# Designing a nanobody against a peptidyl-prolyl isomerase

The target was a peptidyl-prolyl cis-trans isomerase from Bacteroidota.

Target sequence: MKNLFLIIAFCTLIPLYSPAQDKIPVGLIETPLGKIFIEFSDLTPNHQESFVQLAEAGYWDSLTFNRVIPDFVAQGGCPDTPEGFNDPEYLLEPEFHPTLTHVYGAVGAGRDDNVDKLSARCQFYIVQNKNGLHRLDGDYTVFGHVIQGMEIVDQIVQVPKTEQNQPLIAITLDIKITYMTSQEIIDLKKGNT

Starting nanobody, numbered sequentially along the chain: QVQLQESGGGLVQSGGSLRLSCAASRNISSLFFVGWYRQAPGNQRELVASIFKDGIIKYVDSVKGRFTISRDIAENTVYLQMNSLNPEDTAVYYCKGVEIGRGSYDDYWGKGTQVTVSS

Predicted structure:
């Protein structure tokens, strides 16, 4: 008597490389000077969700890059409402991470001074300093990075401006969310010169 | 949980006006924003207008100057006044409210109201 069970050789038919790929949100900032594409960090899920929610609700549309400084930042989005810096629902807990630093092309959340370093949902900036702004690391939340369009950001910071760094001719912005596969994002990054 | 009920849709001739209402089951001043969206057959749902808790109001370009969003806190209602309607405005119009909970965004959608603009 015996028998070992026949081990049913089970081919797991791996449905192989399914052509369907997950798509993830990518920020698209449209300006008169050109387009800027932003990827978000999975390490900052609350900042990502907030940015996506506001963009899809049109919060930033027809607002501006209102403070632009060569070798520092292109900053925008804030409509200067009292709620934007004072209403707890317009504030985010910081999401600091050692790998998310203020390198060239980093996207960070602005804030007023506050002891808890809460981000303002309404205000964002793009680091334009080619050496980075590492004095801001652990002090302001970095939640994304430009994947295409840093040449547009470089142009934005060079426009004629007031002594308060406000562009003389408004640089309007509209922000959309587009959903892309990993391959589409790689292709955008290759286009970045 | 918030319930939203749209009303005020219907059939109107080109150049006409309609006023949509979005009645909320709870205090609308506690919503982070309320938006009107529309969906024509075969299209994705698109934003039309939004009003945020901080008083910021936004419109898509195709409706600027023709549509007005407003809210009445005492009646828990958000309105969309639609003037100078054209056939391209034909769609189901949806109200969306967003509430910020502890650690999450809660989205609430109404069932929609049909707007049909005849030429």

Every structure and outcome described here was a computational prediction, and none was measured at the bench.

## The CDR3 loop and the target helix

Variant 1, E99L/Y105F, was expected to help relative to the starting design. Binder Y105, in CDR3, had rested against target E49, S50, Q53 and R121 and hydrogen-bonded to S50 and R121. Phenylalanine gave up those bonds but kept the packing, and its backbone bonded to target E49, suggesting that the ring mattered more than the hydroxyl. Binder position 99 made no lasting contact as either glutamate or leucine. Neither mutation could be credited alone, and both were carried forward in the reference, the best design so far.

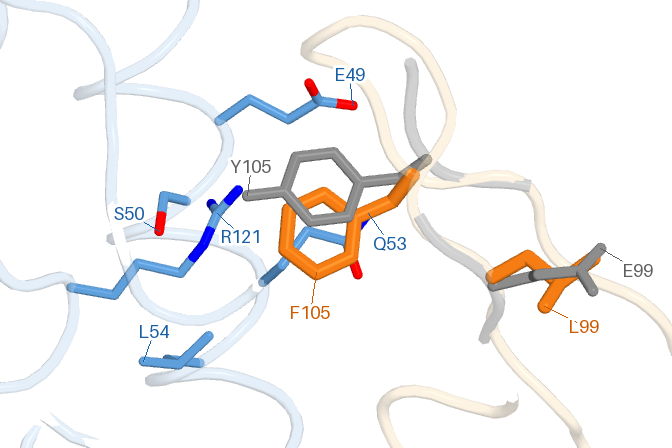
E99L/Y105F with target E49, S50, Q53, L54 and R121, showing old side chains in gray, new ones in orange and target residues in blue. Here and below, any dashes link polar atoms that lie close in one sampled model; the text goes by what most predictions agree on, which may be fewer bonds.

## The polar tip of CDR2

Variant 2 introduced D54R, which was expected to hurt severely. In the reference, binder D54 hydrogen-bonded to target Y59, T81 and Y90 and also lay against E83. With arginine there, the nanobody could not be placed on the target with confidence. A long, positive hydrogen-bond donor was probably a poor substitute for a short acceptor among these hydroxyl-bearing residues.

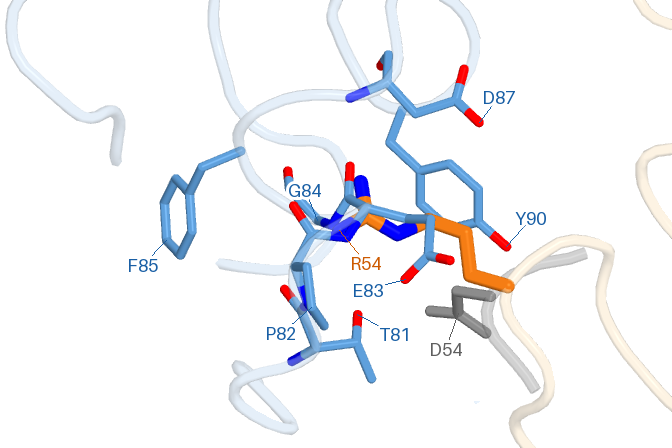
D54R laid onto the reference pose, with target residues including T81, E83, D87 and Y90.

In variant 3, D54V/F105Y was expected to do considerable harm. No reliable binding arrangement emerged. Valine could not reproduce the side-chain hydrogen bonds of binder D54, while tyrosine restored a hydroxyl to the CDR3 ring beside target S50 and R121. Since the starting design had accommodated Y105, D54V was the likelier cause, although the pair did not isolate it.

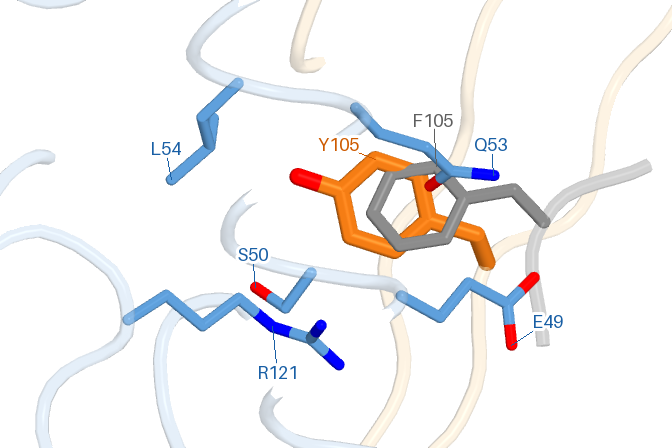
F105Y with target E49, S50, Q53, L54 and R121.

K53I, tested as variant 4, was expected to hurt greatly. Binder K53 had formed salt bridges with target D87 and E89, and its replacement left the nanobody's position uncertain. Lysine carries a positive charge on a flexible arm, so a short, branched hydrocarbon presumably deprived this acidic patch of its partner.

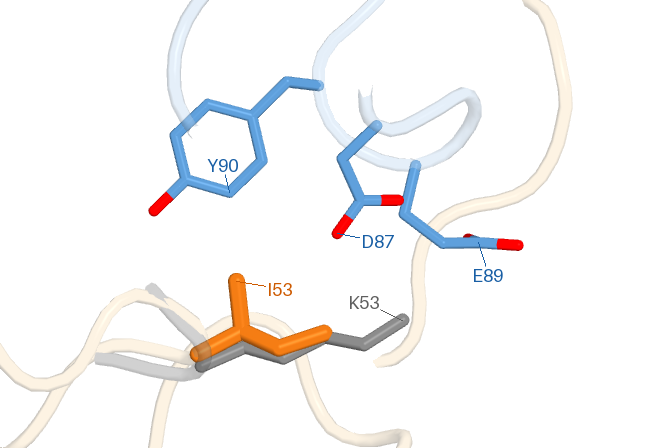
K53I beside target D87, E89 and Y90.

Variant 5 combined F33M/D54N and was expected to hurt substantially. Binder F33, in CDR1, had touched target A57, but the variant gave no dependable complex for comparison. Asparagine is close to aspartate in size, yet it is neutral and replaces an accepting oxygen with a donating amide group. That may have disturbed the bonds to target Y59, T81 and Y90, though the methionine could also have contributed.

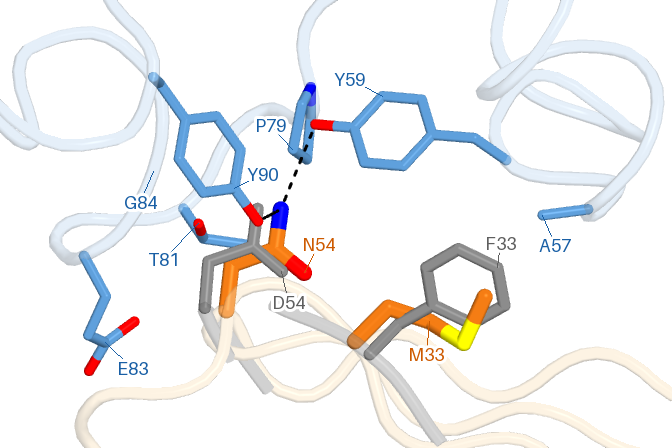
F33M/D54N with target residues including A57, Y59, T81 and Y90.

## CDR1 and the edges of the interface

For variant 6, S30A/F32Y, the expectation was serious harm. Binder S30 had only grazed target E89, whereas binder F32 nestled among target L54, E89, Y90 and R121. The new contacts could not be established. A tyrosine hydroxyl needs both room and a polar partner, and it may have lacked one or the other here, but its effect could not be separated from that of S30A.

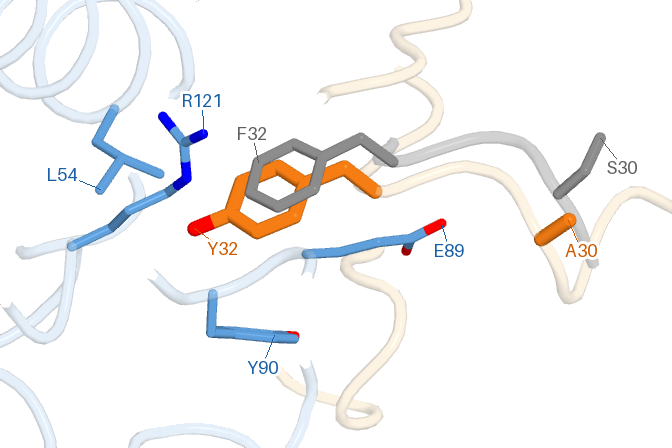
S30A/F32Y with target L54, E89, Y90 and R121.

Variant 7 carried G103M in CDR3 and was expected to hurt badly. Binder G103 had merely brushed target N46 and E49, yet methionine left no trustworthy pose. Such faint contacts did not explain the result. Glycine may have allowed a backbone turn or a close approach that a large side chain could not.

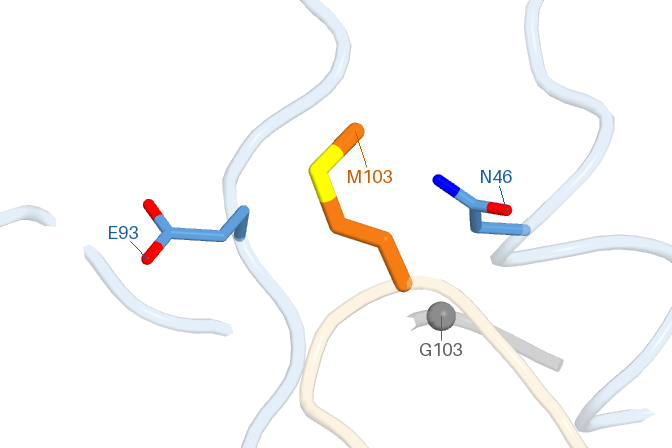
G103M with target N46 and E93.

The pair F32Y/D107N, variant 8, was expected to hurt markedly. It altered the binder ring seated against target L54 and Y90, along with a CDR3 aspartate that scarcely reached target Q53, and the binding mode became uncertain. F32Y had now fared poorly with different companions, each only marginally in contact. This pointed toward the added hydroxyl, although F32Y was never tried alone.

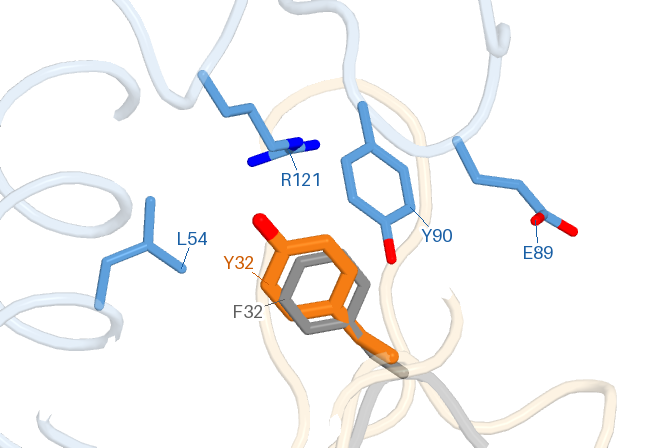
F32Y among target L54, E89, Y90 and R121.

## The surface around target A57

Variant 9, S50Y, was expected to do great harm. Binder S50, in CDR2, had hydrogen-bonded to the backbone of target A57, and the tyrosine variant could not be docked reliably. Both residues carry a hydroxyl, but tyrosine holds it much farther out. The ring probably crowded a place where the proteins approached closely.

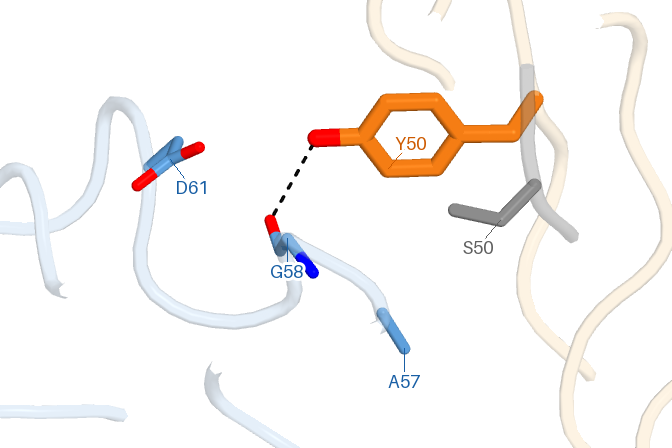
Binder S50Y with target A57, G58 and D61.

With S30F/F52V, variant 10 was expected to hurt sharply. Binder F52 had lain against target A57 and Y59, while binder S30 sat at the fringe near target E89. No convincing pose remained. Valine may have been too short to fill the space left by the CDR2 ring, or the new CDR1 phenylalanine may have been too bulky.

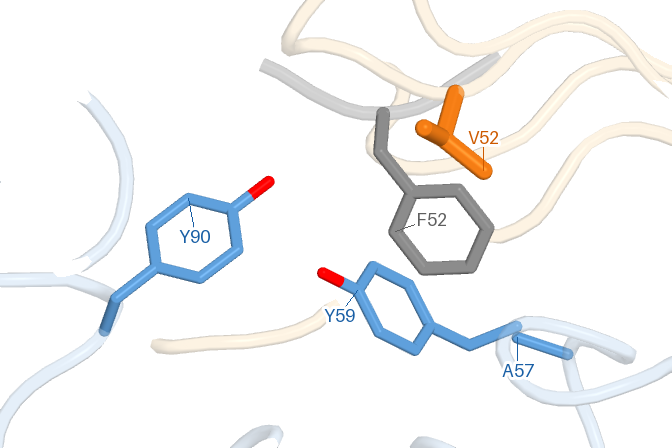
F52V with target A57, Y59 and Y90.

## Charged and nonpolar positions in CDR3 and CDR2

Variant 11 reversed a CDR3 charge with R102E, which was expected to help. Neither arginine nor glutamate held a persistent contact with the target, so direct interactions did not account for the gain. A change in the loop's preferred shape or its electrostatics was possible. The mutation was kept, and the reference now carried E99L/R102E/Y105F.

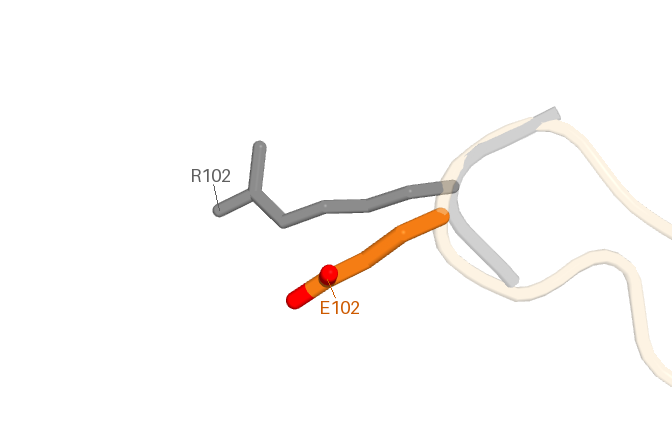
R102E on the binder, with no target residue near enough to be drawn.

Against this reference, D54S in variant 12 was expected to hurt heavily. Binder D54 had retained its bonds to target Y59, T81 and Y90, but serine gave no well-defined complex. Being small and polar was evidently not enough, and the site seemed to require the reach, charge or geometry of the aspartate carboxylate.

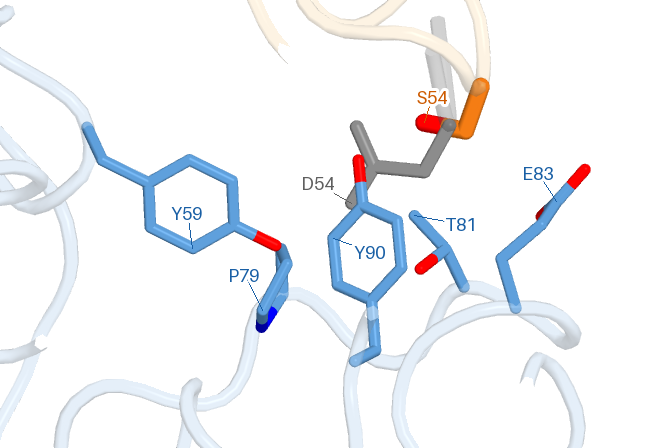
D54S laid onto the reference pose, with target Y59, P79, T81, E83 and Y90.

Variant 13 made the CDR3 mutation I100T and was expected to hurt a great deal. Binder I100 had pressed against target E89, whereas threonine only skimmed target E89 and R121. Both side chains branch at the beta carbon, but threonine is shorter and more polar. Isoleucine probably covered the hydrocarbon stem of the glutamate, a reminder that charged residues also offer nonpolar surface.

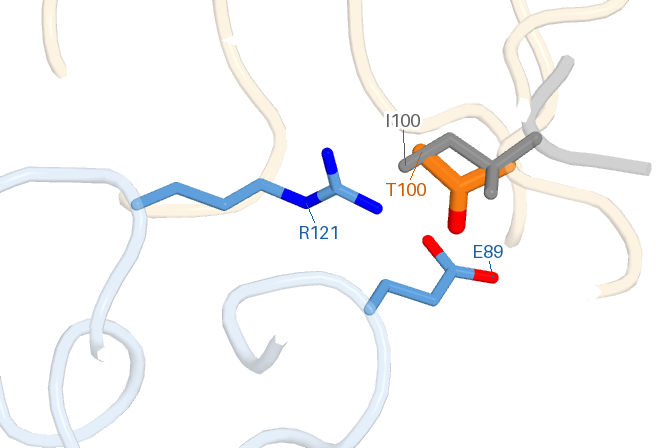
I100T beside target E89 and R121.

## Contacts along target A57 and Y59

F33S, variant 14, was expected to make little difference, and it was not adopted. The binder's CDR1 ring had leaned on target A57, while serine made no sustained contact. That packing apparently contributed little, showing that a residue can touch the target without being essential to the interface.

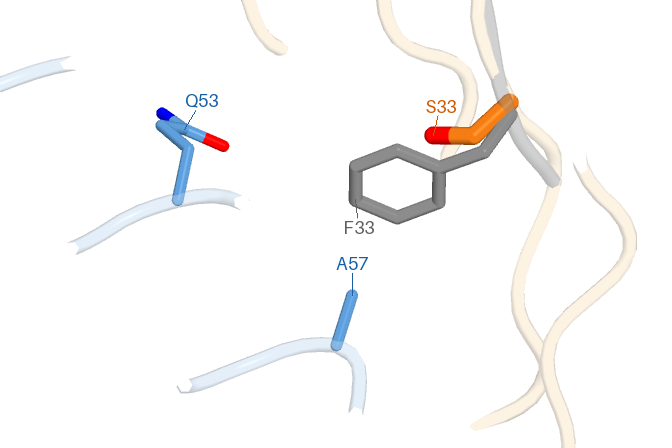
F33S with target Q53 and A57.

In variant 15, S50A was expected to hurt. Removing the hydroxyl of binder S50 eliminated its hydrogen bond to the target A57 backbone, and alanine made only glancing contact there. The penalty was milder than with tyrosine, consistent with a useful bond in a tight space: alanine lost the bond, while tyrosine probably added crowding as well.

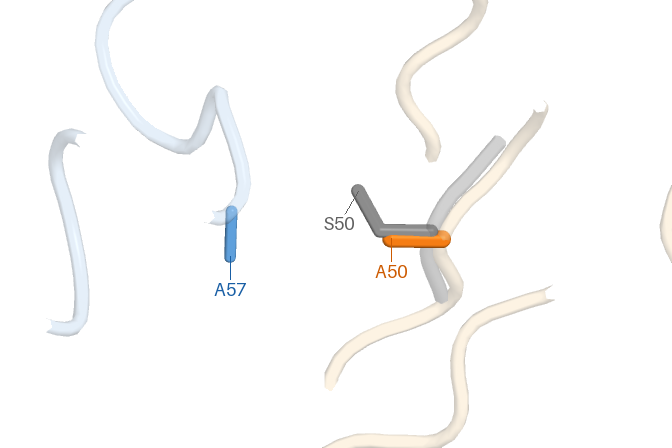
Binder S50A beside target A57.

Variant 16, D54I, was expected to hurt severely. Isoleucine settled against target E83, D87 and Y90, without the aspartate's hydrogen bonds. Its neighbors also changed partners: binder K53 lost its packing against target Y90, and binder I56 lost target P79, although binder K58 gained a bond to the target Y59 backbone. Nonpolar contact apparently could not replace the carboxylate's interactions, in keeping with every other substitution at this position.

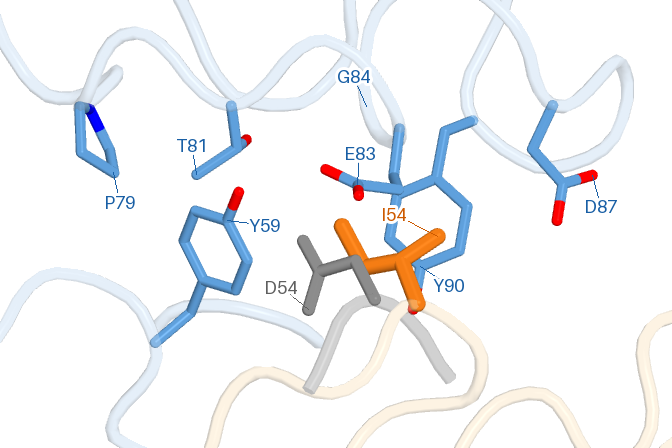
D54I with target residues including Y59, P79, T81, E83, D87 and Y90.

Variant 17 paired S50G/F52L in CDR2, a change expected to do substantial harm. It removed the binder hydroxyl that bonded to target A57 and the ring that met target A57 and Y59, leaving no secure placement. Glycine may also have loosened the backbone. The earlier S50A result made the missing hydroxyl a plausible contributor, but the share due to leucine remained unknown.

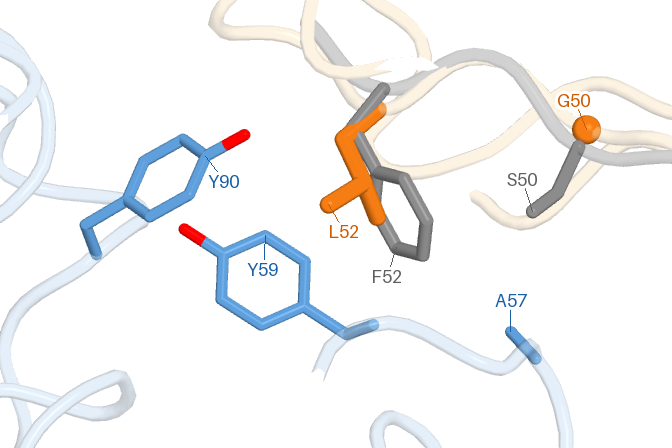
Binder S50G/F52L laid onto the reference pose, with target A57, Y59 and Y90.

## The interface as a whole

The best design was variant 11, carrying E99L/R102E/Y105F. Together, these CDR3 mutations were expected to help greatly relative to the start, and the interface was predicted with confidence.

Final sequence: QVQLQESGGGLVQSGGSLRLSCAASRNISSLFFVGWYRQAPGNQRELVASIFKDGIIKYVDSVKGRFTISRDIAENTVYLQMNSLNPEDTAVYYCKGVLIGEGSFDDYWGKGTQVTVSS

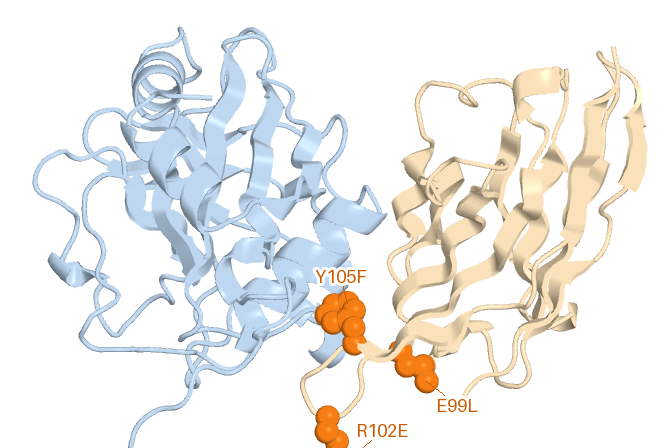
The whole final complex, with the target in pale blue, the binder in pale orange and the side chains changed by E99L/R102E/Y105F as orange spheres.

The predictions favored a binder with precise polar chemistry in CDR2: aspartate at 54 to bond with target Y59, T81 and Y90, lysine at 53 to pair with target D87 and E89, and serine at 50 to reach the target A57 backbone. Around these they favored nonpolar packing, with binder I100 against target E89 and an aromatic ring at binder position 105 along target E49, S50 and Q53. Phenylalanine appeared preferable at binder positions 32, 52 and 105, although that evidence came only from paired mutations.

The changes to avoid were replacing binder D54, making position 53 hydrophobic, putting a smaller polar residue at 100, removing the hydroxyl at 50, and adding bulk at 50 or 103. Binder position 33 tolerated serine. The predicted gains came from CDR3, where the favored design carried L99 and E102 away from any steady contact while leaving the CDR2 network intact.